The target is a DUF3828 domain-containing protein from Flavobacteriaceae.

Target sequence: MRNTLKIFGLILICFCACKNPKENTDSFTKTKQTETVESKIAILRNTEYNNWLEKNYGFKSWNPTDKDLNLVQEILDKAIDDKEFDFLKKPIKESIESYYRQYVPYVNKNGERLVEINAFCEILENPPSPENGINEWTKMDWHKEYVMVEDGGPCYWRITINIDTMEFKDLMVNGVA

Starting minibinder: MNRELIFEAPVPDDDDDDDDKTVYVYLSINPKRKLAALTVQIRNEKGELLEEQYFFFPLSFLL

Modelled complex:
Amino acid sequence: MRNTLKIFGLILICFCACKNPKENTDSFTKTKQTETVESKIAILRNTEYNNWLEKNYGFKSWNPTDKDLNLVQEILDKAIDDKEFDFLKKPIKESIESYYRQYVPYVNKNGERLVEINAFCEILENPPSPENGINEWTKMDWHKEYVMVEDGGPCYWRITINIDTMEFKDLMVNGVA
Amino acid sequence: MNRELIFEAPVPDDDDDDDDKTVYVYLSINPKRKLAALTVQIRNEKGELLEEQYFFFPLSFLL
């Protein structure tokens, strides 16, 4: 409990200048085998990140239906039409499907159903893990591990969708150092 | 293998605890991807891995 809080709750602020930072563990092995349709959207449920949101803010996960996901898309289209994505070199209507997108559903303290969309343009590799006999960089299982990168520019962005109010907020894009 | 230990310290004690834990931070560099990662591990007194996390950043941070 306490160690998990120290690791997650503190880090988002400090890392820009430090020589001694820290980060995430992958406690789950790859789960899905064949029969999975490959998609650039993953819905994160029951991950370490979902647990962290609940533990630290009381934000419980929820299970979107296909109808709910259609609402998410409608609101995202509204953000696109409002030119919120002008930071991209290519028009977002043409490029959005080239991004991998993690949907993180949670309920805020007002009982509203939110979906954070965490987007990235390439699948990261996890570093070597000698304890597990892994001596090279291996592809991250982004269906289970929330992707958090400091900097990296327009490859990394996120937006929060509220399907109960039909609004979006907190569009953020990573900087370029 | 390109992993280096860059930090080792006792877990900071804001919580009274009943075991001694140590944090280890490793740096890994991937020049082909122009990316770096920190691997943060928490281990107990017996050296057993309790937690492990990665933090990713551009290699340019190490200028």

Every structure and binding effect here is a computed best guess, not a measurement.

## Variant 1: E51->A

The binder with E51->A was predicted to match the starting design. E51, on the binder's fourth strand, had hydrogen-bonded to target T4, while alanine made no lasting contact. That bond appeared dispensable, and the start remained the working design.

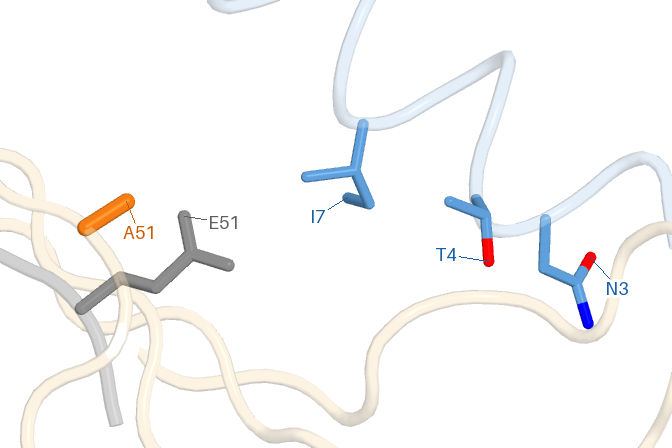
E51->A near target N3, T4 and I7, with the old side chain gray, the new one orange and target residues blue. These views use one predicted model apiece and draw its polar contacts as dashes; some don't hold up in repeat predictions, and the text doesn't count them.

## Variant 2: K21->L/Q53->L

The binder bearing K21->L/Q53->L was modelled as engaging the target about as tightly as the working design. Loop residue L21 only grazed target N3, and position 53 on strand 4 moved from target I7 to F8. The extra hydrophobic surface brought no evident benefit and was not kept.

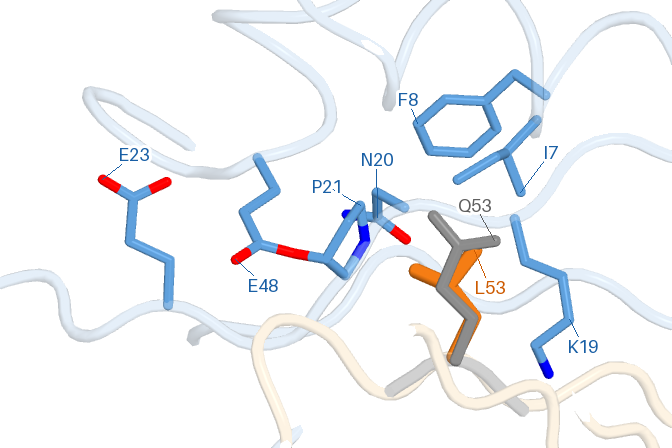
Q53->L with target residues including I7, F8 and E48.

## Variant 3: Q53->I

Q53->I was expected to leave the complex about as stable as before. Glutamine had rested against target I7, whereas isoleucine only brushed target E48 in a shifted pose. Contacts elsewhere were gained and lost, perhaps cancelling out, and Q53 stayed.

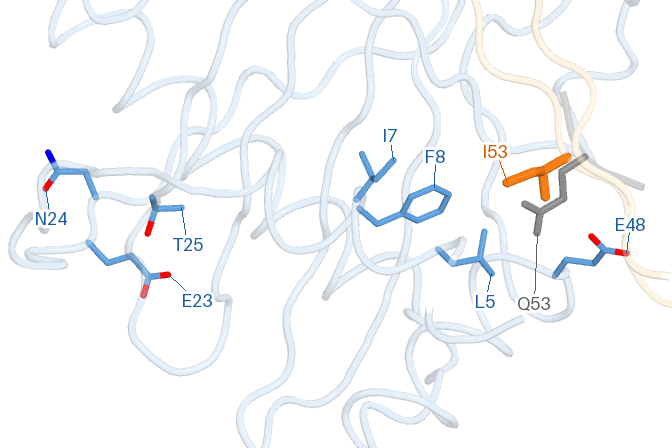
Q53->I with target residues including I7, F8 and E48.

## Variant 4: I42->N/E52->Q

I42->N/E52->Q was predicted to leave the binder about as able to bind. Position 42, on strand 3, had no stable target contact either way. On strand 4, glutamine removed a negative charge near target E131 but gave up packing against target T25, possibly an even trade. Neither edit was kept.

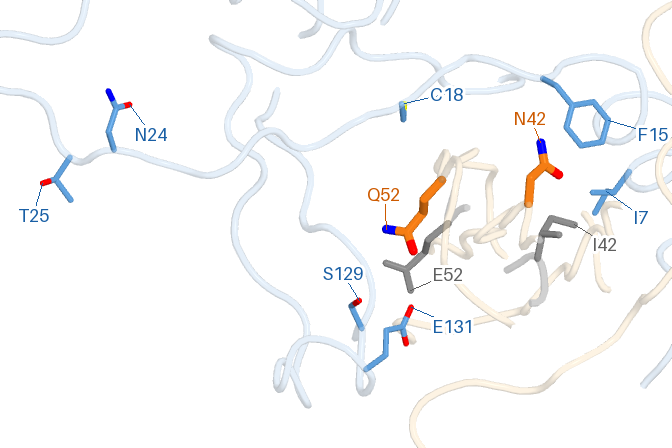
E52->Q and I42->N with target residues including T25, S129 and E131.

## Variant 5: M1->I/N30->F/V40->R

Predicted engagement by the M1->I/N30->F/V40->R variant waned. It could not be placed reliably on the target and was dropped. M1 and V40 had made no lasting contacts, but N30, on strand 2, had hydrogen-bonded to target E125 and lain against target W137. Losing that small polar side chain is a plausible cause, though the edits were not separated.

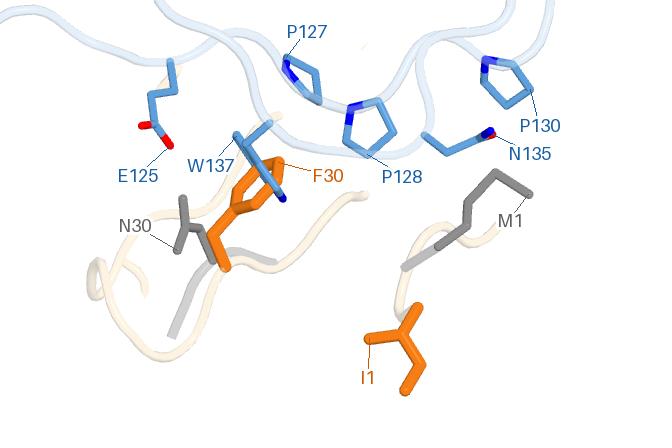
N30->F and M1->I, laid onto the earlier design's pose, near target E125, P128 and W137.

## Variant 6: F56->H

The binder with F56->H was predicted to outbind the working design. On strand 4, phenylalanine had packed against target L124 through P127, M140 and V149. Histidine kept the contacts with target L124 and V149 and the backbone pairing with target E150, while adding hydrogen bonds to target N126 and the E125 backbone. A ring with polar nitrogens seemed to suit this partly polar site, and the edit was carried forward.

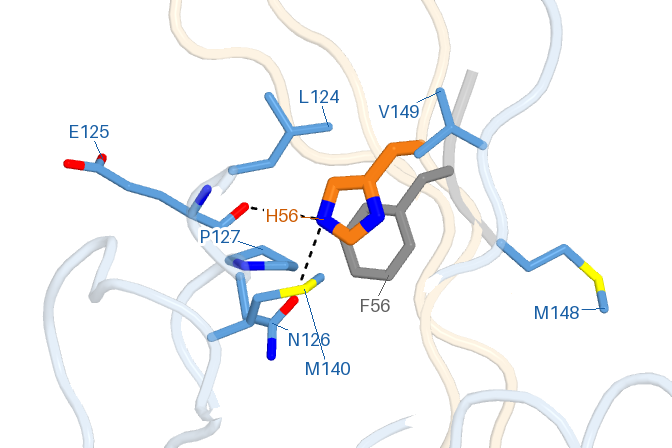
F56->H among target L124, E125, N126, M140 and V149.

## Variant 7: R3->F

The binder bearing R3->F was modelled as engaging less tightly than the working design. R3, in the N-terminal loop, had lain against target P130 and formed a salt bridge with target E131. Phenylalanine cannot supply that charge pairing, which may be why no reliable pose emerged. R3 stayed.

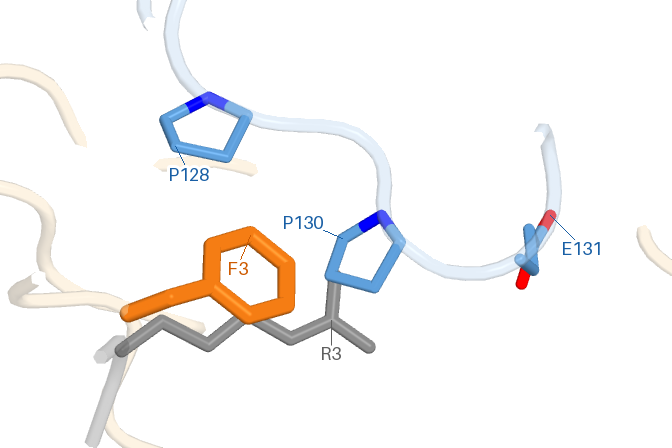
R3->F beside target P128, P130 and E131.

## Variant 8: E52->L

E52->L was expected to weaken the complex. In the working design, E52 now hydrogen-bonded to target S129 and N132, despite the like charge of target E131 nearby. Leucine held no contact and was rejected. Since glutamine had been tolerated earlier, polarity may matter more here than charge.

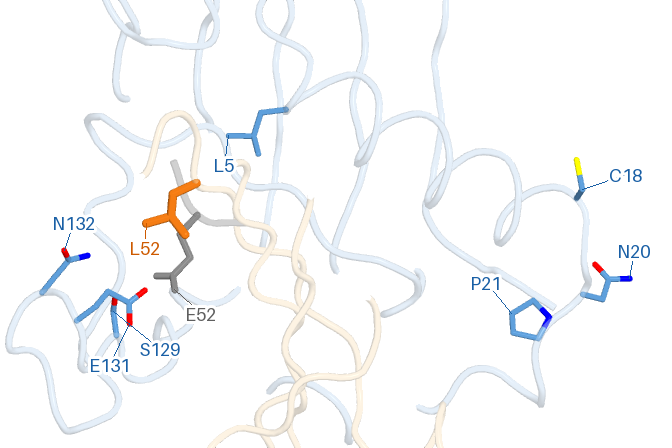
E52->L with target residues including S129, E131 and N132.

## Variant 9: M1->G/L35->R/Q53->M

M1->G/L35->R/Q53->M left the binder's predicted ability to bind about the same. Packing loosened between position 1 and target P128, and between position 35, on strand 3, and target L124 and W137. Position 53 exchanged hydrogen bonds to the target backbone at C14 and A17 for a glancing contact with target M148. New packing by binder F55 and H56 may have compensated. The variant was set aside.

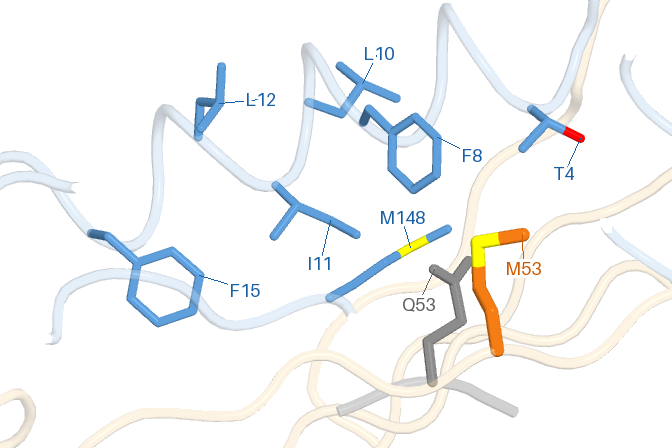
Q53->M with target residues including I11, F15 and M148.

## Variant 10: I29->K/R33->K/Q53->M

Computed engagement by the I29->K/R33->K/Q53->M variant intensified, making it the working design. Position 29, on strand 2, still only skimmed target W137, loop position 33 lost its salt bridge to target E125, and M53 settled against target I7. Those contacts hardly explain the gain. It may have come from the shifted pose, in which binder F55 packed against target M148 and binder H56 paired with that residue's backbone. No single edit can be credited.

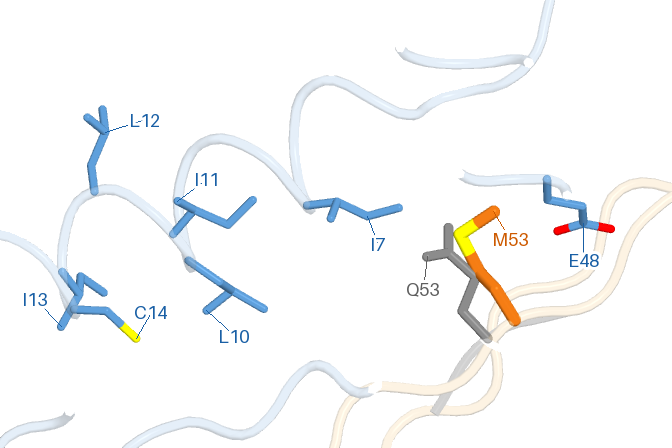
Q53->M with target residues including I7, I11 and C14.

## Variant 11: Y54->K

The binder with Y54->K was predicted to match the working design. On strand 4, lysine preserved tyrosine's packing against target N126 and P127 and added a salt bridge to target E145. Other binder residues lost contacts with target S129 and E131, perhaps offsetting it. The working design was unchanged.

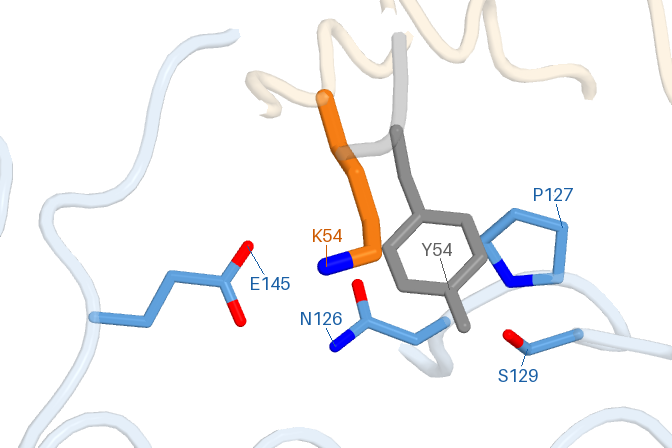
Y54->K beside target N126, P127, S129 and E145.

## Variant 12: Y54->L/F55->Y

The binder bearing Y54->L/F55->Y was modelled as engaging far less tightly and was discarded. L54 still met target P127 but no longer N126, while Y55 left target M148 and only grazed target E150. Leucine's shorter reach or tyrosine's hydroxyl beside a hydrophobic patch could each have contributed.

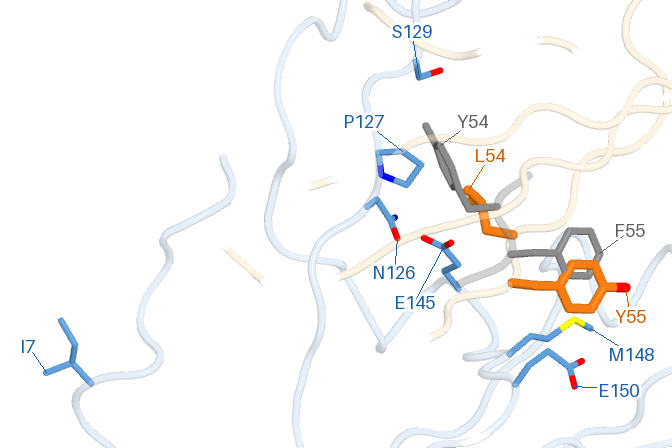
Y54->L/F55->Y near target N126, P127, M148 and E150.

## Variant 13: F55->L

F55->L was expected to strengthen the complex and was carried forward. Phenylalanine had packed against target M148, whereas leucine reached target V149 as well, although binder M53 lost target I7. The smaller, branched side chain probably fitted better where strand 4 runs alongside the target's strand.

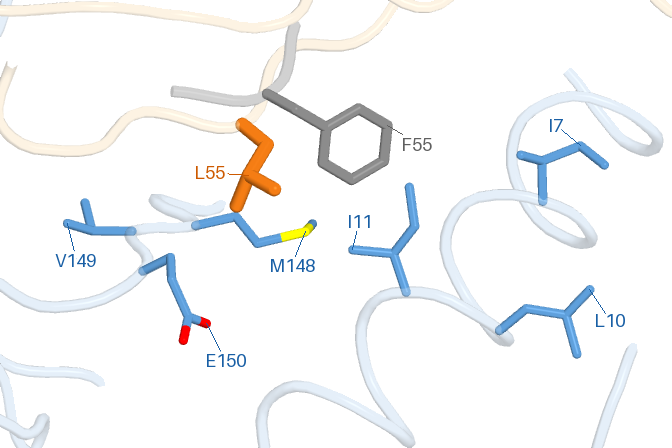
F55->L near target M148, V149 and E150.

## Variant 14: H56->L

H56->L was predicted to leave the binder less able to bind. Leucine retained target L124 and the E150 backbone pairing, but lost the packing against target M140 and the hydrogen bonds to target E125, N126 and M148. Neighbouring binder L55 also came off the target strand. Hydrophobicity alone apparently could not replace the polar ring, so H56 stayed.

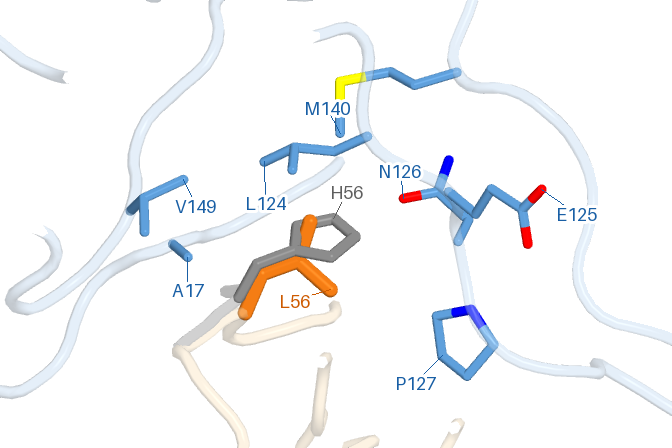
H56->L among target L124, E125, N126 and M140.

## Variant 15: L35->M/Y54->K

Predicted engagement by the L35->M/Y54->K variant intensified, and both edits were kept. M35 held target L124 but not W137, and K54 again bridged to target E145. As the pose shifted, binder N30 regained its hydrogen bond to target E125, and binder V40 and L55 met target I11 and E150, respectively. Y54->K alone had been neutral in an earlier background, so the gain could reflect M35, the pairing, or the presence of L55.

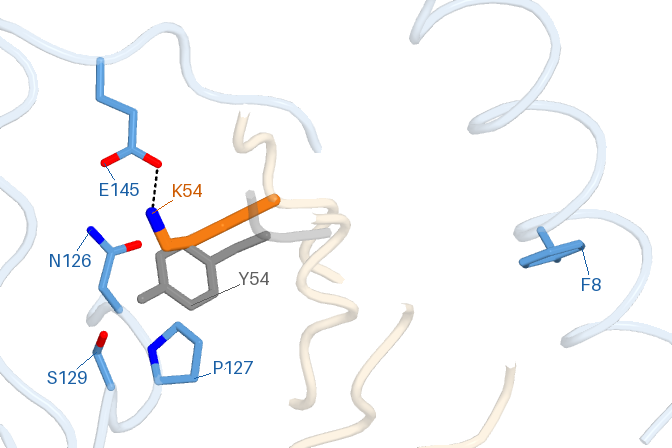
Y54->K near target N126, P127 and E145.

## Variant 16: M35->K

The binder with M35->K was predicted to match the working design. Lysine kept the packing against target L124 and formed a salt bridge with target E122, while binder K33 paired with target E125. The cost of stripping water from these charges may have cancelled their attraction. M35 stayed.

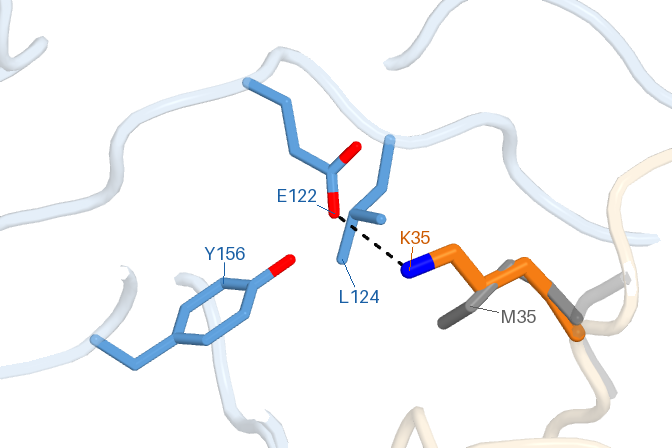
M35->K beside target E122, L124 and Y156.

## Variant 17: N30->I

The binder bearing N30->I was modelled as engaging far less tightly. It had no dependable pose and was rejected. Isoleucine cannot reproduce asparagine's side-chain hydrogen bond to target E125, and its branching may fit poorly against target W137. Together with variant 5, this suggested that the position needs a compact polar residue.

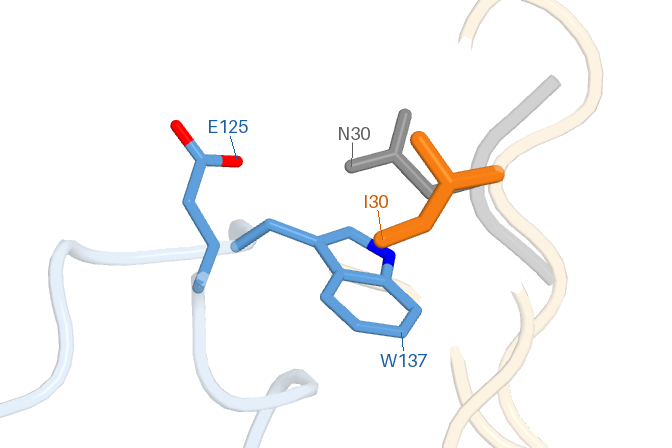
N30->I, laid onto the earlier design's pose, beside target E125 and W137.

## The resulting design

Variant 15 was the best overall, with far better predicted binding than the start. It carried I29->K/R33->K/L35->M/Q53->M/Y54->K/F55->L/F56->H.

Final sequence: MNRELIFEAPVPDDDDDDDDKTVYVYLSKNPKKKMAALTVQIRNEKGELLEEMKLHFPLSFLL

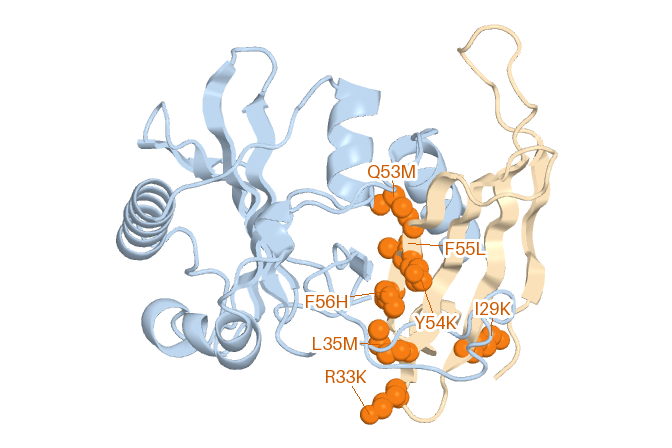
The whole final complex, with the target pale blue, the binder pale orange and side chains that differ from the start as orange spheres.

The predictions favor a binder whose fourth strand pairs with the target backbone at M148 and E150. Along that strand, they favor histidine at 56, which packs against target L124 and M140 while hydrogen-bonding to target N126, and leucine at 55 against target M148 and V149. Binder position 54 suits a long side chain, tyrosine or lysine, that covers target N126 and P127. Further along, binder P58 and F61 lie against target D151.

Facing the target's loop region from E125 to W137, the predictions favor keeping asparagine at binder position 30, arginine at 3 for target E131, and a polar residue at 52. Binder positions 35, 51 and 53 appeared more tolerant. The changes to avoid are hydrophobic replacements at 3, 30 and 52, leucine at 56, and the Y54->L/F55->Y pair. Adding a salt bridge through a single edit, at 35 or 54, was not enough to improve predicted binding.